Editing a minibinder against a Chloroflexota DUF4388 protein

The target was a DUF4388 domain-containing protein from Chloroflexota: MSDSPHNDPQVERLKTLMGRLQNGHLRITGLFPEERLYKSLAVFGDDAGAMFMLIGEHDGAYAIFEASQYNEWSFHSGHSSLEGALNEMRDFRLKRIS

The starting design was a helical minibinder of 88 residues: LAREVERLIEAMRRGFEESAEEALRLADRLIAAIEAAPDPAARRELERLLRRVKNGWGEAWFYSPNRPPGEEPPEVRELRVYIWRALR

The two are predicted to dock like this:
Amino acid sequence: MSDSPHNDPQVERLKTLMGRLQNGHLRITGLFPEERLYKSLAVFGDDAGAMFMLIGEHDGAYAIFEASQYNEWSFHSGHSSLEGALNEMRDFRLKRIS
Amino acid sequence: LAREVERLIEAMRRGFEESAEEALRLADRLIAAIEAAPDPAARRELERLLRRVKNGWGEAWFYSPNRPPGEEPPEVRELRVYIWRALR
């Protein structure tokens, strides 16, 4: 929870993005017709609060989702391990916020 | 450009490896169009299209039935990161 003023647009954006989660999960229908349900494991952001990414897990695979300009989570990359996903976050200099 | 993006997405569903050259070519065209965009609304729409290429590319690779075991290949990651940096 931020100590920032109530009208901070980045705080409102994050609230909207987290509101997309249902019981800690993202329901995603992507490129392929099968809907996938990803368990949210961690959310990351940059220092400016301009970028948010989420690691989700489905069926032993780890997906990174990025916040779109429409405040929705969009598939960014897939990883066979949590370590791989965490390395991607480190490479992009993102810090865990949730 | 929107129709071309949707055709590329459909092609990615059918064959990821066969889509690589077209994906790069379309991404380069979109990046150039974004740099030349005449107003913010045009820029936002072009960025939406480029993001759709990136998201489709990453998802098509990862869920491809012929995906090799192990780490994401450097060429797959390179295109994804190339596009992502243009969008940030």
């Amino acid at each position: 929870m931020s100590d920032s003023p109530h009208n901070d647009p980045q705080v409102e954006r994050l609230k909207t993005l987290m509101g997309r989660l249902q019981n800690g999960h993202l329901r995603i229908t992507g490129l392929f017709p099968e809907e996938r349900l990803y368990k949210s494991l961690a959310v990351f952001g940059d220092d400016a609060g301009a970028m948010f990414m989420l690691i989700g897990e489905h069926d032993g695979a780890y997906a990174i989702f990025e916040a779109s300009q429409y405040n929705e989570w969009s598939f960014h990359s897939g990883h066979s391990s949590l370590e791989g996903a965490l390395n991607e976050m480190r490479d992009f200099r993102l810090k865990r916020i949730s | 450009l929107a129709r071309e993006v949707e055709r590329l997405i459909e092609a990615m569903r059918r064959g990821f490896e066969e889509s690589a050259e077209e994906a790069l070519r379309l991404a380069d065209r979109l990046i150039a169009a974004i740099e030349a965009a005449p107003d913010p609304a045009a820029r936002r729409e072009l960025e939406r299209l480029l993001r759709r290429v990136k998201n489709g590319w990453g998802e098509a690779w990862f869920y491809s039935p012929n995906r090799p075991p192990g780490e994401e290949p450097p060429e797959v990651r390179e295109l994804r990161v190339y596009i992502w940096r243009a969008l940030r």

The site lay mostly across the target's strands. Binder helix 3 set E59, F62 and Y63 against a surface that included target R36, Y38, F75 and H79, while binder R51 and K54 paired with target E66. Helix 1 reached the target loop carrying L31 and F32. From helix 4, R77 and R80 faced acidic residues on a target helix, and W84 rested among target M51, M53, H76 and F92.

All structures and binding effects here came from computation, not measurement. Each mutant was made from, and compared with, the best design up to that point, which I call the reference.

E59L, in helix 3, was predicted to be detrimental to binding relative to the starting design. The glutamate had formed a salt bridge with target R36 and a hydrogen bond to the backbone of target L31. Leucine still lay against target L31, F32 and F75 but could make neither polar interaction, which probably explained the loss, although contacts also shifted elsewhere. The edit was dropped.

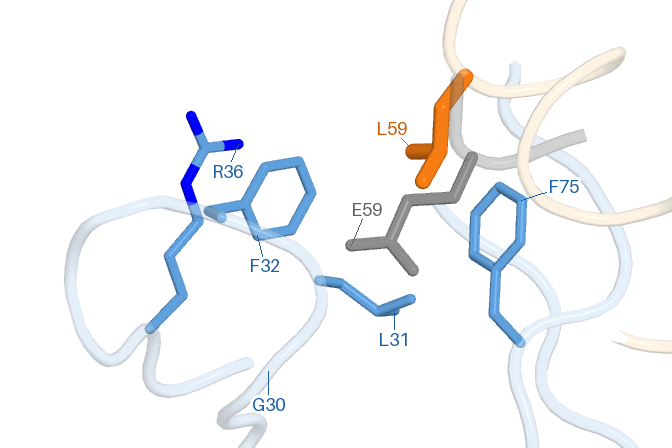
Binder E59L, with the old side chain in gray, the new one in orange, and target G30, L31, F32, R36 and F75 in blue. These views use one predicted model apiece and draw its polar contacts as dashes; a bond that most other predictions lack is treated as absent in the text.

With W84V in helix 4, affinity was expected to be lower. The large tryptophan ring had spanned target M51, M53, H76 and F92 and donated a hydrogen bond to target E66. Valine reached only F92, so being hydrophobic was apparently not enough for a side chain this short. Tryptophan stayed.

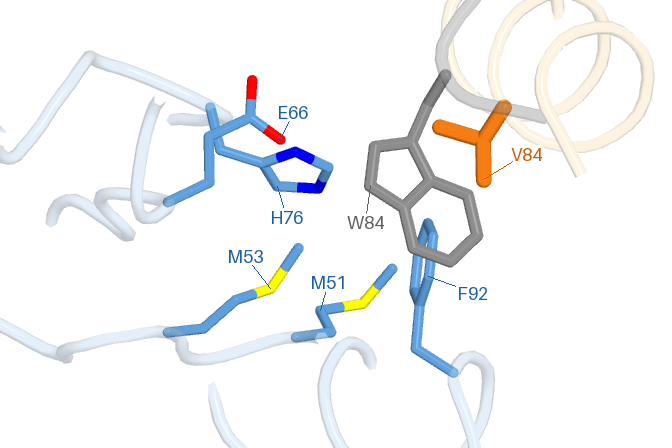
Binder W84V beside target M51, M53, E66, H76 and F92.

The modeled complex suggested that N55E, in helix 3, tightened binding. Asparagine had only grazed target S74 and F75, whereas glutamate, longer by one carbon, hydrogen-bonded to S74. Binder R51 also gained a hydrogen bond to that serine, and binder W84 settled against target E66. The extra reach plausibly helped secure the helix to the target strand, and this mutant became the reference.

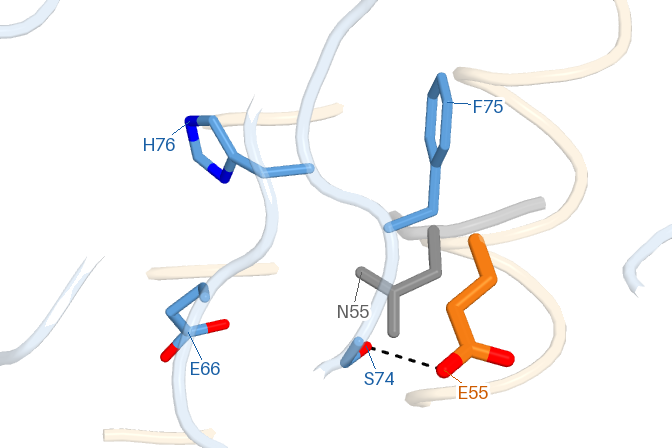
Binder N55E near target E66, S74, F75 and H76.

I83L, in helix 4, was computed to be harmful to binding relative to the new reference. Neither side chain made lasting contact with the target, so the contacts did not explain the result. Isoleucine was kept.

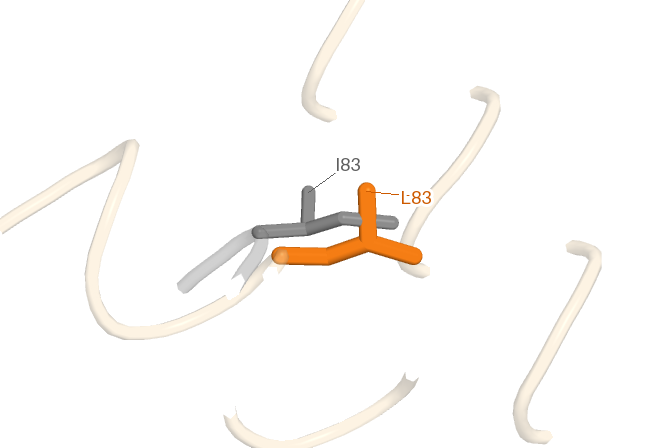
Binder I83L, with no target residue near enough to draw.

Once E59F/Y63M was in helix 3, predicted affinity was much lower. Phenylalanine at 59 touched target L31, F32 and F75 but gave up the salt bridge to R36 and the hydrogen bond to the L31 backbone. Binder Y63 had leaned on target R36 and F75 and hydrogen-bonded to target Y38, while methionine hardly reached R36. Both edits removed polar interactions, and their shares of the loss could not be separated. Neither was kept.

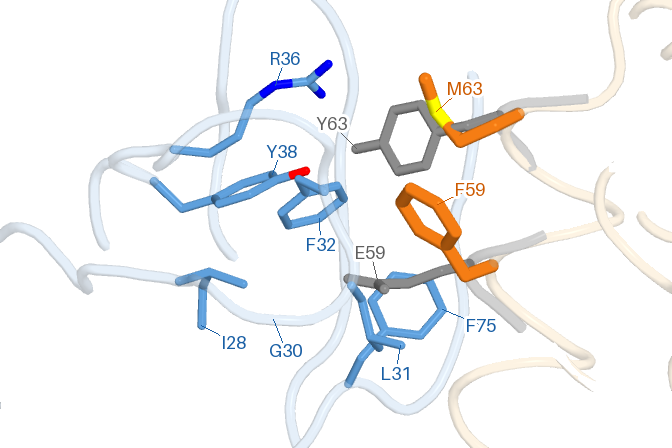
Binder E59F/Y63M among target L31, F32, R36, Y38 and F75.

The model indicated that E59L/F62N, also in helix 3, loosened binding greatly. Leucine again kept nonpolar contact while losing the glutamate's polar bonds. The ring of binder F62 had covered target A61, G78 and H79, and the smaller asparagine met only G78. E59L alone had cost less, which hinted that the ring mattered, though that comparison involved an earlier reference. The pair was discarded.

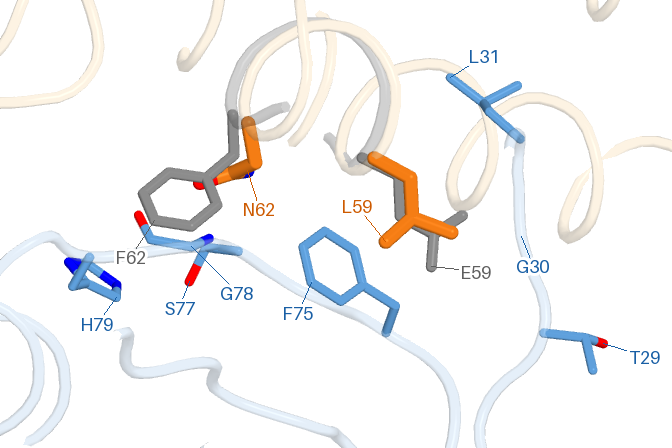
Binder E59L/F62N with target G30, L31, F75, G78 and H79.

E55R was predicted to be unfavorable for binding compared with the reference. Arginine lay against target L31 instead of hydrogen-bonding to target S74, and binder R51, a helical turn away, lost its contacts with target S68, Q69 and S74. One reading is that the glutamate had helped position R51, whereas another positive charge displaced it. E55 remained.

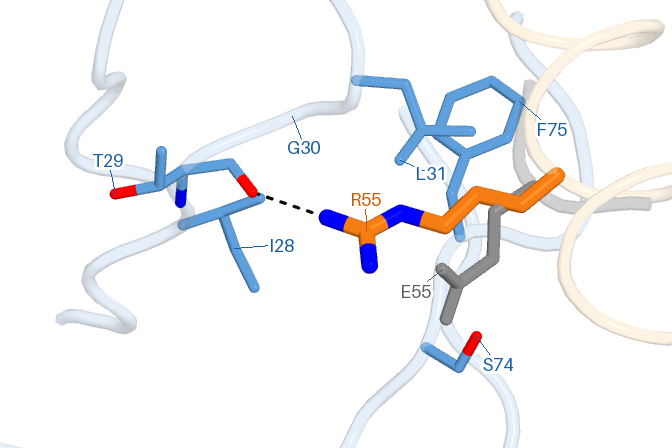
Binder E55R near target L31, S74 and F75.

With K54N in helix 3, affinity was expected to fall sharply. In the reference, the lysine had hydrogen-bonded to the backbone of target F75. Asparagine may have been too short to do the same, but the mutant could not be placed reliably on the target, so there were no new contacts to interpret. The reference stood.

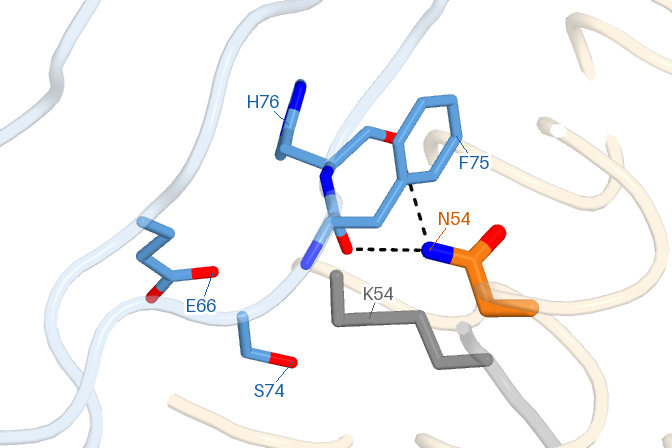
Binder K54N with target E66, S74, F75 and H76.

The modeled complex suggested that I9V/W84R, in helices 1 and 4, left binding about the same. Valine touched target L31 as isoleucine had. Arginine at 84 lost the tryptophan's contacts with target M51, M53 and H76, but still reached F92 and replaced the hydrogen bond to target E66 with a salt bridge. That charge pair may have offset the lost packing, something valine at 84 could not offer, although W84R was not tried alone. Neither edit was carried forward.

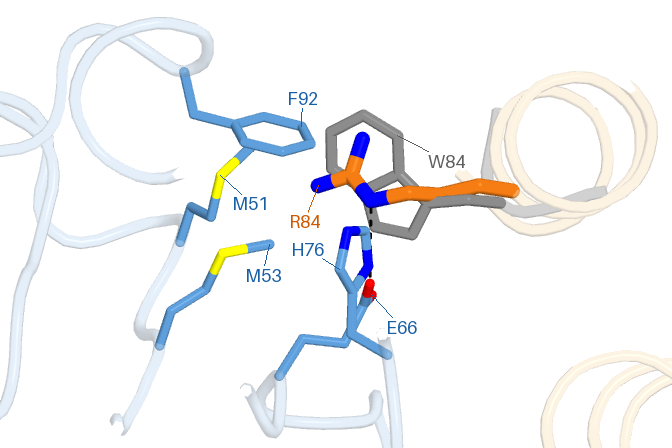
Binder W84R beside target M51, M53, E66, H76 and F92.

R51H/E55F, in helix 3, was predicted to be severely detrimental to binding. Binder R51 had formed a salt bridge with target E66, touched S68 and hydrogen-bonded to Q69 and S74, with binder E55 sharing that serine. The mutant gave no trustworthy bound arrangement. Two rings presumably fitted this polar network poorly, but neither could be blamed individually, and both were dropped.

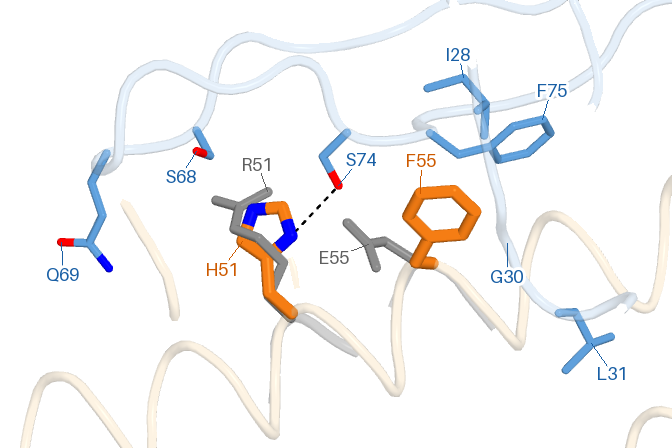
Binder R51H/E55F near target L31, S68, Q69, S74 and F75.

Once R51G was in the sequence, computed affinity was lower. Glycine had no side chain to replace the arginine's links to target E66, S68, Q69 and S74, and it also tends to destabilize helices. A new contact between binder M12 and target L31 evidently did not make up the difference, so arginine stayed.

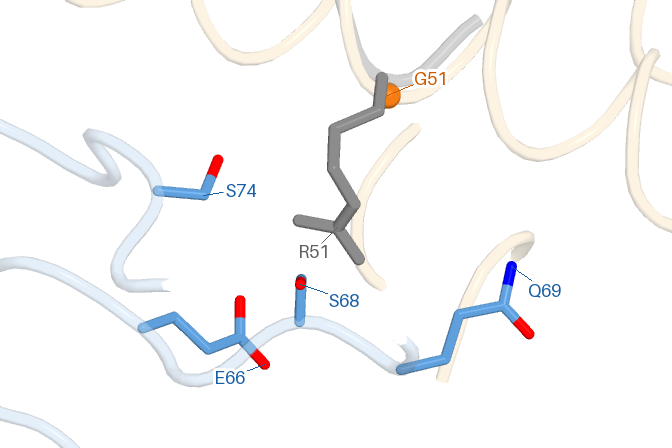
Binder R51G with target E66, S68, Q69 and S74.

In the model, G56V in helix 3 made no appreciable difference to binding. Glycine had only brushed target L31, and valine now rested on it, as did binder M12. Meanwhile binder W84 lost its packing against target E66. The added contact either counted for little or was canceled out, and the reference was unchanged.

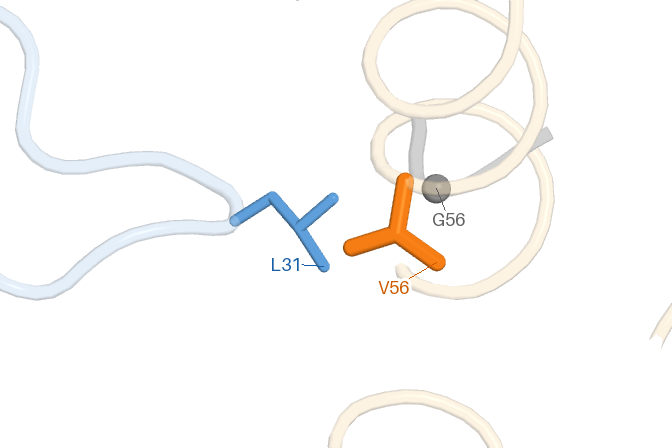
Binder G56V next to target L31.

R51Q/R67S, in helix 3 and the loop after it, was expected to be highly damaging to binding. Glutamine kept a hydrogen bond to target S74 but lost the salt bridge to E66 and the contacts with S68 and Q69. Binder R67 had hydrogen-bonded to target S80, whereas serine made no persistent contact. Losing the charge at 51 probably contributed, though the loop edit may have as well. Both arginines were retained.

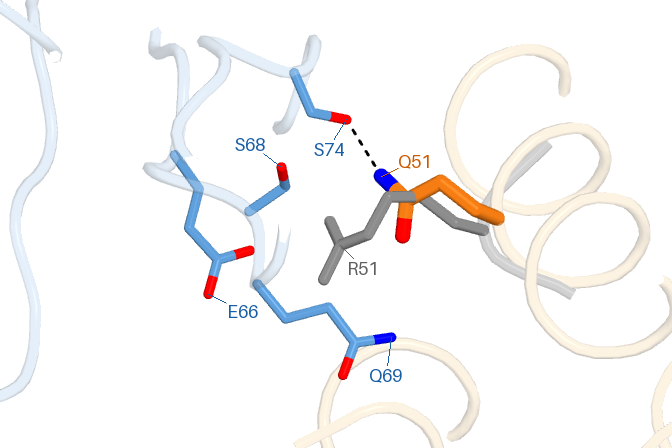
Binder R51Q with target E66, S68, Q69 and S74.

With I9M in helix 1, predicted affinity was higher. Methionine contacted target L31 just as isoleucine had, and the gains appeared elsewhere: binder M12 joined it on L31, and binder K54 added a hydrogen bond to target S74. A flexible, unbranched side chain may have let the binder settle better around the loop. The M12 contact was unlikely to be the whole reason, since it had also appeared with G56V. This mutant, carrying I9M/N55E, became the reference.

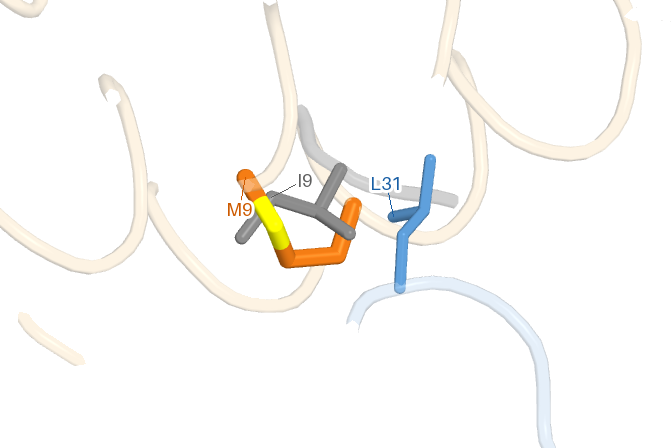
Binder I9M next to target L31.

The modeled complex suggested that R51T loosened binding versus that reference. Arginine had paired with target E66, lain along S68 and S74, and hydrogen-bonded to S74. Threonine only skimmed S74, and binder W84 also lost its hydrogen bond to E66. As with glycine, a short, uncharged residue seemed unable to serve this patch, and the edit was dropped.

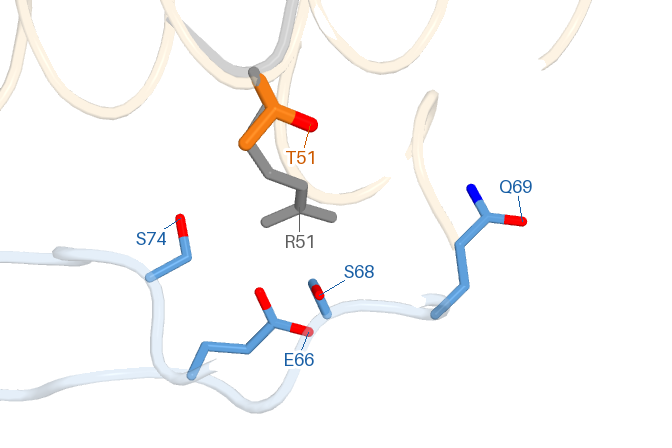
Binder R51T with target E66, S68, Q69 and S74.

K54E was predicted to be strongly detrimental to binding. In this reference the lysine formed a salt bridge with target E66 and hydrogen-bonded to target S74 and the F75 backbone. Glutamate lost those interactions and put a negative charge beside E66, probably adding repulsion. Binder R88 picked up a salt bridge to E66, but binder R51 and W84 each lost some packing. Lysine stayed.

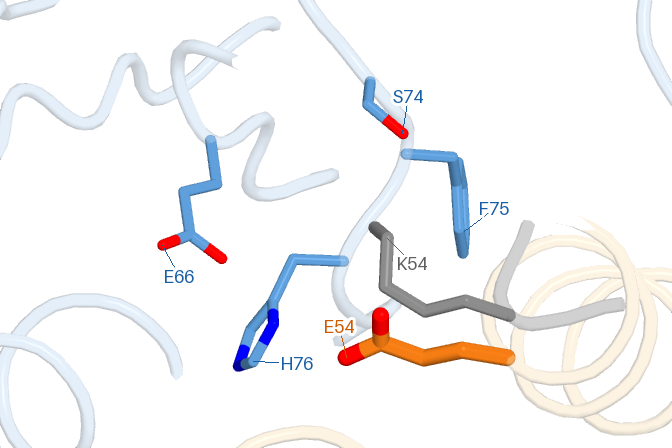
Binder K54E with target E66, S74, F75 and H76.

Once L49Q/L79G was in the sequence, in helices 3 and 4, affinity was predicted to be higher. Neither position held steady contact with the target before or after, and the only interface change was that binder R80 lost its packing against target H76. The contacts did not explain the gain, and neither edit could be credited alone. Both were carried forward.

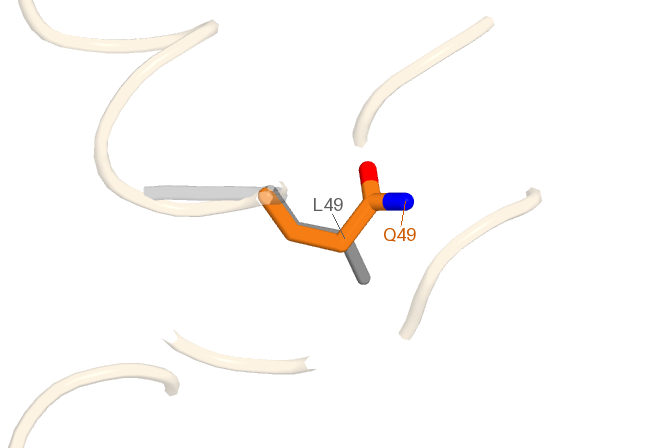
Binder L49Q, with no target residue near enough to draw.

The best design overall carried I9M/L49Q/N55E/L79G and was predicted to bind far better than the start, with a confidently modeled interface: LAREVERLMEAMRRGFEESAEEALRLADRLIAAIEAAPDPAARRELERQLRRVKEGWGEAWFYSPNRPPGEEPPEVREGRVYIWRALR

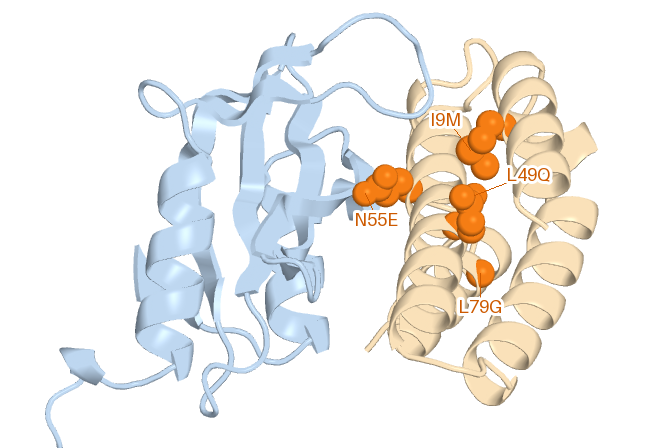
The whole final complex, with the target in pale blue, the binder in pale orange, and I9M/L49Q/N55E/L79G as orange spheres.

Taken together, the predictions favored long, charged side chains on helix 3 facing target E66, S74 and F75: arginine at binder position 51, lysine at 54 and glutamate at 55. Further along, they favored glutamate at 59 for target R36 and the L31 backbone. The aromatic residues at 62 and 63 looked worth keeping too, although they were only replaced alongside E59. On helix 1, methionine at 9 suited target L31. On helix 4, position 84 appeared to need a side chain that could reach both target F92 and E66, meaning tryptophan or possibly arginine. Binder R77 and R80 paired with target E88 but were never edited.

The changes to avoid, by these predictions, were shortening or neutralizing binder R51 and K54, reversing the charge at 54 or 55, making 59 hydrophobic, and shrinking 84 to valine. Among positions without target contact, the models favored keeping I83 and taking L49Q/L79G as a pair, for reasons the interface did not reveal.